# Substitutions in a minibinder modelled against a GNAT family acetyltransferase

The target was a GNAT family acetyltransferase from the archaeal TACK group, possibly one domain of a larger protein. Its binding site spanned several helices and loops, combining hydrophobic, acidic and basic side chains.

Target sequence: MFSEIESKIKAAKNGLRSIGYVVKEVSAREFYNFMTGEIFSEDTTTLDDVLGNEYLMIHEVAEINELKKMGRTINKRVIVDSPKTVIYDAHLTALEKELEYALHKKDYAWVKIRLRQHKESVLEDDPNLPEEMRPRAEAIFEKFLKAVQQRTRKRLYERPKS

Starting binder, 83 residues: RDFYRLPRTQEARILSFASVLKDDIEDVMETADEEDKRKLRKIKRDVEKAAAENDAKKLKKAFRAFKEVTGDPDDRPESYFLR

Predicted complex (target, then binder):
Amino acid sequence: MFSEIESKIKAAKNGLRSIGYVVKEVSAREFYNFMTGEIFSEDTTTLDDVLGNEYLMIHEVAEINELKKMGRTINKRVIVDSPKTVIYDAHLTALEKELEYALHKKDYAWVKIRLRQHKESVLEDDPNLPEEMRPRAEAIFEKFLKAVQQRTRKRLYERPKS
Amino acid sequence: RDFYRLPRTQEARILSFASVLKDDIEDVMETADEEDKRKLRKIKRDVEKAAAENDAKKLKKAFRAFKEVTGDPDDRPESYFLR
């Protein structure tokens, strides 16, 4: 288990580096504790789900790295013990890096799916979202929606017409 | 940690992808010419039928038809939801 987690963290660090995001130190124990710790949301995502998905690995490694940069100790209680603004700051940065990485990989379907999940679960229906974080959550949605829409529109105009 | 509900069954993944694809089709239709709108309306119906039948092969076929209309040369595999 921990050797698989270590391997997946290494891959995520390399992926994040490819988009200019540097991860300092994220251990397999920290990752395990973070993914199996207490939460305040309706998140049903499991450790196994994340280990099996490169974009979710990118997200969680970046989130842990951001929490550590903000001085948080990564244990099973970090999410419930930290101020909501700290948790959402880390999450929104992680989401942004995940979506940047997916665009880097040209995986537009993933971006569209995640934007819908973000809209439905955070923008429209999250009782825990601090209102001071709402403009940033909305800005992320608009930024990546525009990026995906511009790509589709550009391809439509440039396509070969036989 | 994530605040989202990940689709956990093949059926849920099909429905999620179909819903996203329908929205994409509608967005493209806003600026498409009438010939392309006709193709897109048919593709949208095909997506709805594939979703109602829980048919991943039909959904993948509809997605391919959509990419042909938009001229997207990037043959990126559909998300992890449709293999």

All structures were computed rather than measured, so every effect on binding is a prediction. Substitutions were always made in the binder, and each trial was compared with the parent sequence, the best design up to that point.

## Trial 1

Arg1Ile + Tyr4Thr altered the N-terminal loop. Arg1 had packed against target Phe34, Met35, Ile39 and Ile79 and paired with Asp43; Tyr4 had hydrogen-bonded to target His91 and His118. Predicted binding was essentially unchanged, and neither substitution was kept. Ile1 retained backbone hydrogen bonds to target Glu60, Glu63 and His91, while Thr4 packed only on Gln117. Those backbone bonds may have mattered more than the lost side-chain contacts.

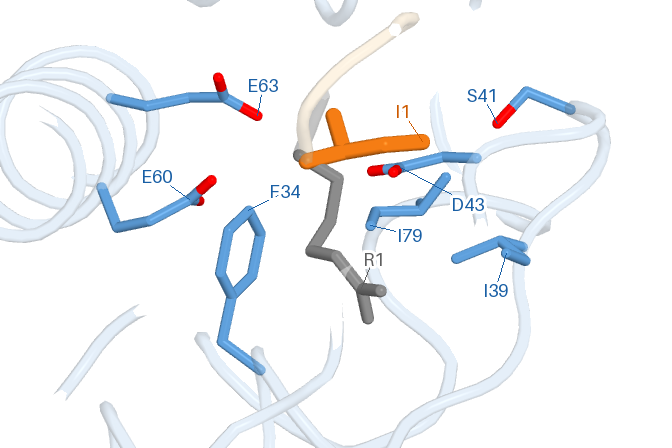
Arg1Ile with target Phe34, Asp43, Glu60 and Glu63; the old side chain is gray, the new one orange and target residues blue. Throughout, dashed lines are the polar contacts of just the one model drawn; the text follows the consensus of the predictions, so the two can differ.

## Trial 2

Val20Ile + Arg76Thr replaced a helix 1 valine lying against target Lys112 and Ile113 and a loop arginine touching target Lys106. The score was comparable, so the parent sequence stayed. Ile20 packed on target Ile113 and Arg116, whereas Thr76 had no lasting partner; gains and losses may have balanced.

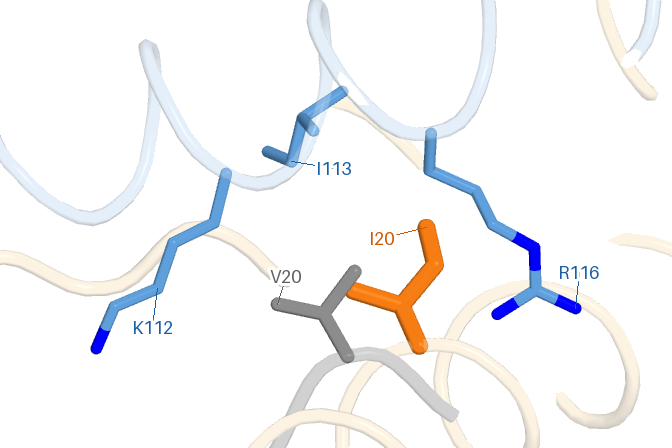
Val20Ile with target Lys112, Ile113 and Arg116.

## Trial 3

Phe3Ser + Tyr4Trp + Asp36Asn + Arg76Glu combined two revisited positions with two new ones: Phe3 had contacted target Phe40, Ser41, Tyr88 and His91, and Asp36 had paired with target Arg159. The variant was predicted to bind about equally well and was set aside. Trp4 packed against target His59, His91, Leu95, Arg114 and His118, possibly compensating for the other three replacements, which only grazed the target.

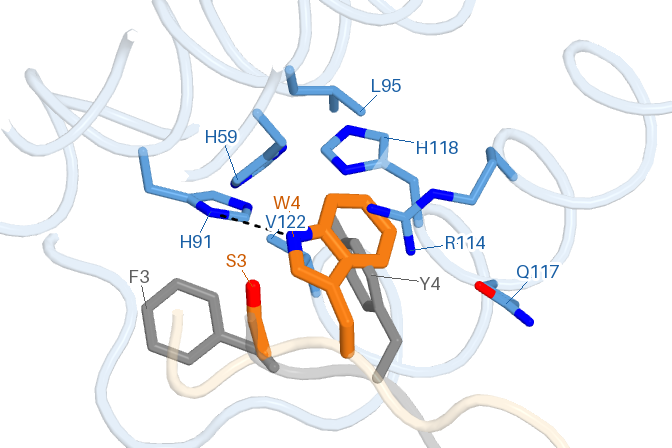
Tyr4Trp and Phe3Ser with target His59, His91, Leu95, Arg114 and His118.

## Trial 4

Asp24Asn neutralized a helix 1 residue that had formed a salt bridge with target Lys112. The score scarcely moved, and Asp24 remained. Asn24 still packed against the lysine, suggesting that the charge pair contributed little.

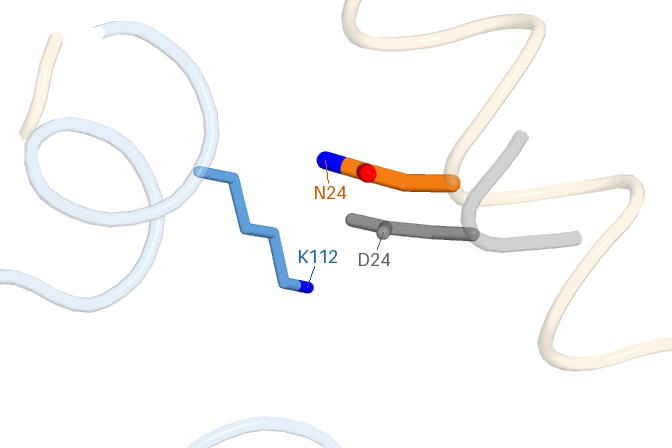
Asp24Asn with target Lys112.

## Trial 5

Arg1Met + Tyr4Glu + Ser19Gln + Asp33Trp changed both loop residues from trial 1, a serine hydrogen-bonded to target Arg116, and an aspartate at the fringe near target Lys161. This variant was predicted to bind worse and was discarded. It could not be placed reliably on the target, so contacts could not identify the cause.

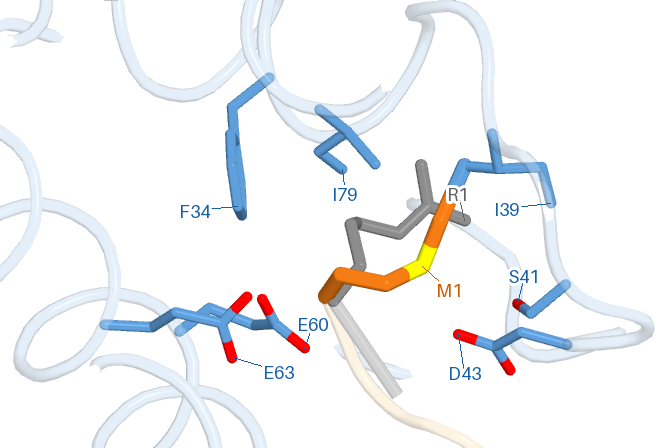
Arg1Met with target Phe34, Ile39, Asp43 and Ile79.

## Trial 6

Pro73Gln + Tyr80Asp replaced a loop proline with no stable partner and a helix 4 tyrosine resting on target Asn53 and Trp110. The result was level by the score and was not adopted. Gln73 remained free, while Asp80 touched target Tyr55 and approached the like-charged Glu54. New salt bridges from binder Asp72 and Asp75 to target Arg155 and Arg151, respectively, may have offset that repulsion.

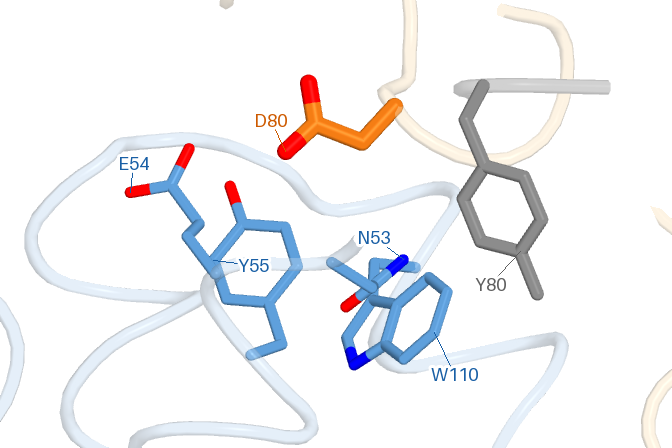
Tyr80Asp with target Asn53, Glu54, Tyr55 and Trp110.

## Trial 7

Phe3Tyr + Asp23Gly + Asp24Asn + Asp36Glu altered the loop phenylalanine and the aspartates paired with target Arg116, Lys112 and Arg159. The design was inferior by the score and was dropped. No dependable binding mode emerged. Asp24Asn had been tolerated alone; glycine might have loosened helix 1, but this was not tested separately.

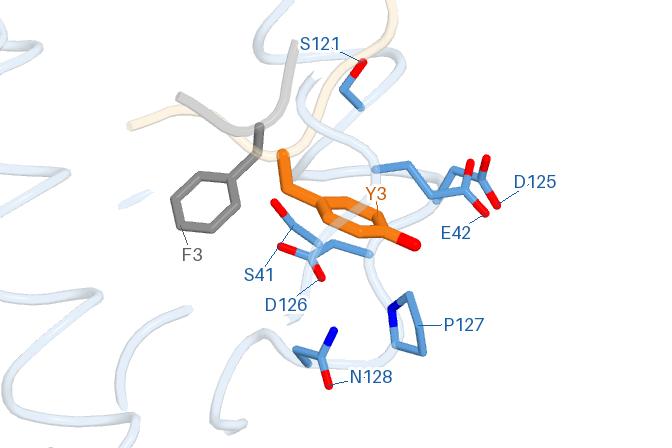
Phe3Tyr with target Ser41, Glu42, Ser121 and Asp126.

## Trial 8

Leu6His + Asp27Pro involved two marginal contacts, Leu6 near target Thr45, Leu56 and Gln117, and Asp27 near target Gln149. Predicted binding stayed similar, leaving the parent sequence in place. His6 remained peripheral and Pro27 made no persistent contact. Binder Tyr4 lost its hydrogen bonds to both target histidines, again hinting that these were dispensable.

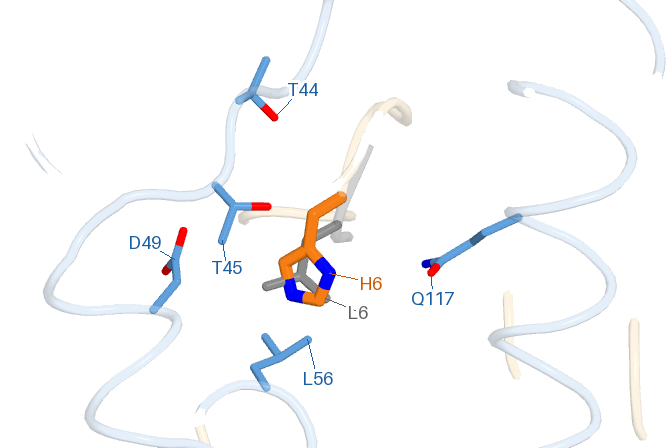
Leu6His with target Thr44, Thr45, Asp49 and Leu56.

## Trial 9

Val20Ile + Thr70Ile enlarged the valine beside target Lys112 and Ile113 and replaced a helix 3 threonine skimming target Arg155, Leu156 and Arg159. The pair was predicted to bind better and became the parent sequence. Ile20 additionally reached target Ala109, while Ile70 still made only light contact. Added hydrophobic surface plausibly helped, although Val20Ile had brought no net gain in trial 2 and neither substitution was isolated.

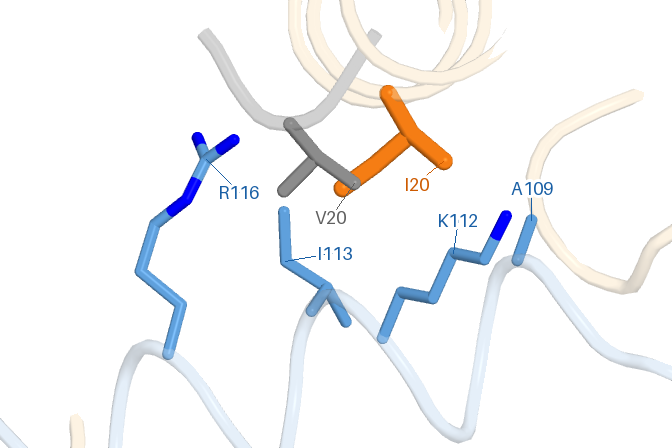
Val20Ile with target Ala109, Lys112, Ile113 and Arg116.

## Trial 10

In Arg1His + Ser19Ala + Thr31Ile + Pro73Asp, Arg1 and Ser19 had held polar contacts with target Asp43 and Arg116, respectively; Thr31 had brushed target Leu156, and Pro73 had been unengaged. The combination was superior by the score, and all four were carried forward. His1 preserved the hydrophobic packing and terminal backbone bonds without the salt bridge. Ala19 and Asp73 touched the target only lightly. Ile31 settled against target Arg153 and Leu156, a nonpolar fit that may have contributed.

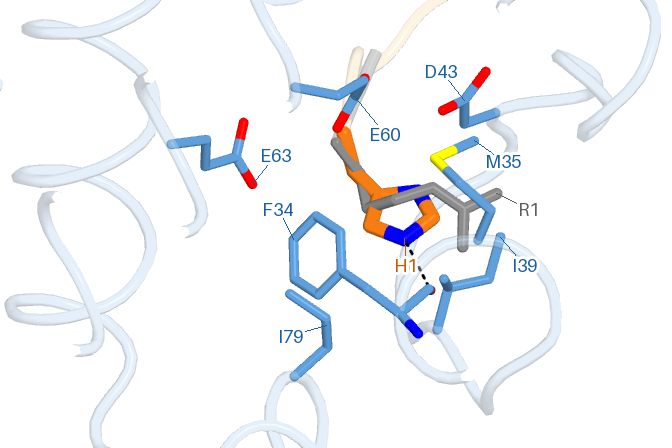
Arg1His with target Phe34, Met35, Ile39, Glu60 and Glu63.

## Trial 11

Arg83Tyr replaced the C-terminal residue, which had lacked a consistent partner. On its own, this substitution was predicted to improve binding, and it was retained. Tyr83 packed on target Trp110, and at the binder's other end His1 gained a hydrogen bond to target Asp43. An aromatic ring probably covered the tryptophan more effectively than a flexible, charged arginine.

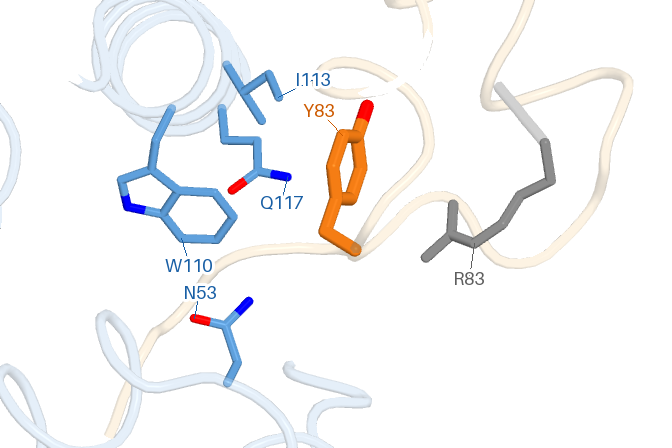
Arg83Tyr with target Asn53, Trp110, Ile113 and Gln117, the old binder laid onto the new pose.

## Trial 12

Ala56Val enlarged a helix 3 residue outside the interface. The variant was predicted to bind worse, so alanine stayed. Val56 likewise made no contact, but binder His1, Tyr4 and Arg5 lost polar links to target Asp43, His118 and Asp125. The effect was presumably indirect, perhaps because β-branched valine suits helices less well than alanine.

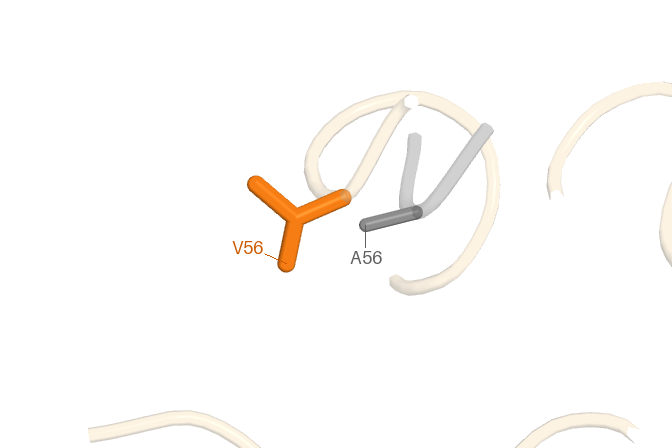
Ala56Val, with no target residue close enough to be drawn.

## Trial 13

In Phe3Ile + Leu6Ile + Ala19Phe + Tyr83Asp, the old residues had packed, respectively, on the target's Phe40/Tyr88 patch, Thr45, Arg116 and Trp110. The design was markedly inferior by the score and was rejected. Ile3 no longer reached target Phe40 or Ile87, and Asp83 left Trp110; Ile6 and Phe19 stayed in contact. Losing aromatic packing at both ends was a plausible cause, though the four effects could not be separated.

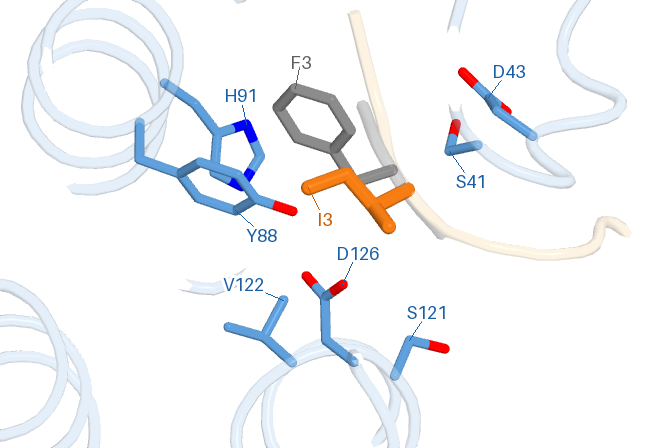
Phe3Ile with target Ser41, Tyr88, His91 and Val122.

## Trial 14

Lys61Ala + Asp75Glu changed a helix 3 lysine without a target partner and a loop aspartate then paired with target Lys112. Better binding was predicted, and both entered the parent sequence. Glu75 kept the salt bridge and Ala61 remained outside the interface, so the contacts did not explain the gain. Glutamate's longer reach or alanine's preference for helices might have helped.

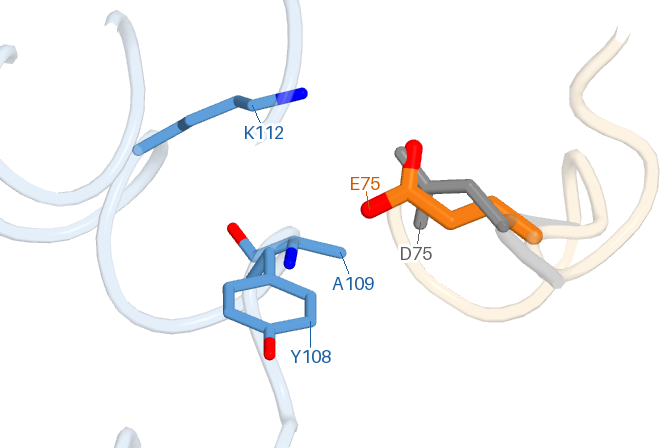
Asp75Glu with target Tyr108, Ala109 and Lys112.

## Trial 15

Ser16Arg + Asp27Asn modified helix 1, where Ser16 had grazed target Arg116 and Asp27 had come to touch target Gln149 and pair with Arg153. This design was superior by the score and replaced the parent sequence. Arg16 packed on target Ile113, and Asn27 hydrogen-bonded to Arg153 and the Gln149 backbone. Unlike a carboxylate, an amide can both donate and accept hydrogen bonds, which may have suited this site, although Arg16 could equally have been responsible.

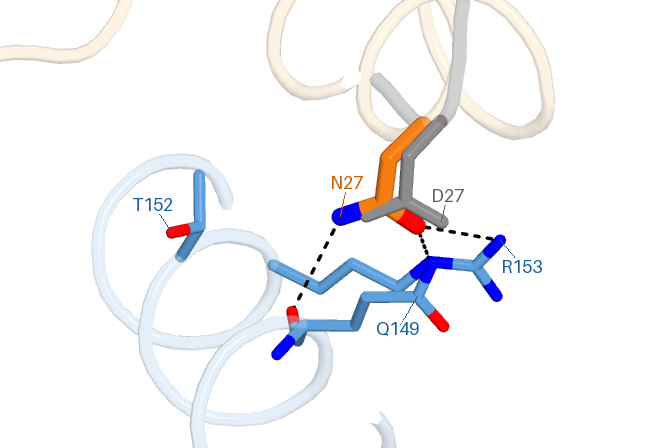
Asp27Asn with target Gln149, Thr152 and Arg153.

## Trial 16

Phe3Tyr + Arg76Thr added a hydroxyl to the ring lying against target Phe40, Ser41, Tyr88 and His91, and replaced an arginine that no longer held a contact. No appreciable difference in binding was predicted, and neither was kept. Tyr3 merely brushed target Asp43 and Thr76 stayed unengaged. A new salt bridge between binder Asp33 and target Lys161 may have compensated.

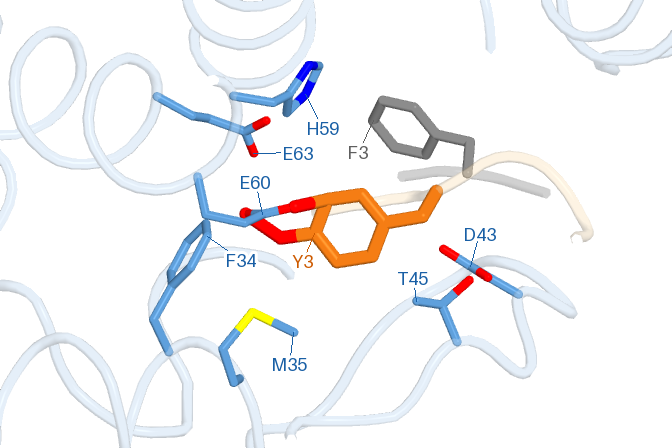
Phe3Tyr with target Phe34, Met35, Asp43 and Thr45.

## The best design and what the predictions favored

The best design came from trial 15 and accumulated the substitutions of trials 9, 10, 11, 14 and 15. It was predicted to bind far better than the starting binder, with a confidently modelled interface.

Final binder: HDFYRLPRTQEARILRFAAILKDDIENVMEIADEEDKRKLRKIKRDVEKAAAENDAKKLKAAFRAFKEVIGDDDERPESYFLY

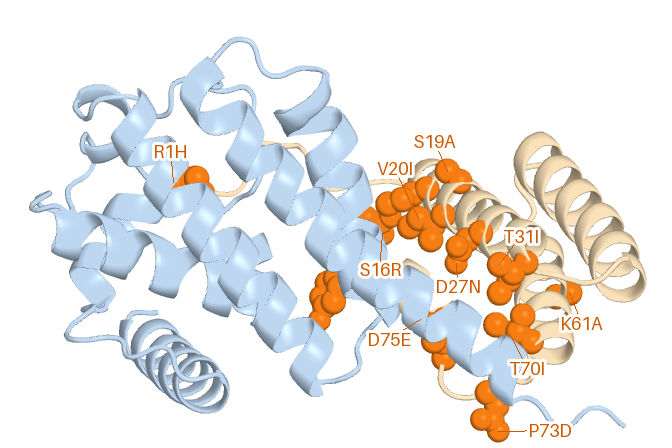
The final complex, with the target pale blue, the binder pale orange and side chains differing from the start as orange spheres.

The predictions favored an N-terminal loop with His1 against target Phe34, Met35, Ile39 and Ile79, its backbone bonded to Glu60, Glu63 and His91. Binder Phe3 covered target Phe40 and Tyr88, although some designs replacing it or Tyr4 held level.

Elsewhere, the favored design placed Ile20 and the Arg16 chain against target Ile113, Ile31 and Ile70 against target Leu156, and an amide at binder position 27 between target Gln149 and Arg153. The best-isolated gain was aromatic Tyr83 on target Trp110. Acidic binder residues 23, 24, 30, 36, 72, 74 and 75 complemented the target's lysines and arginines, though not every salt bridge appeared necessary.

The predictions argued against valine at binder position 56 and, less conclusively because they came in combinations, against glycine at 23, larger side chains at 19, and removing the aromatic rings at 3 and 83 together.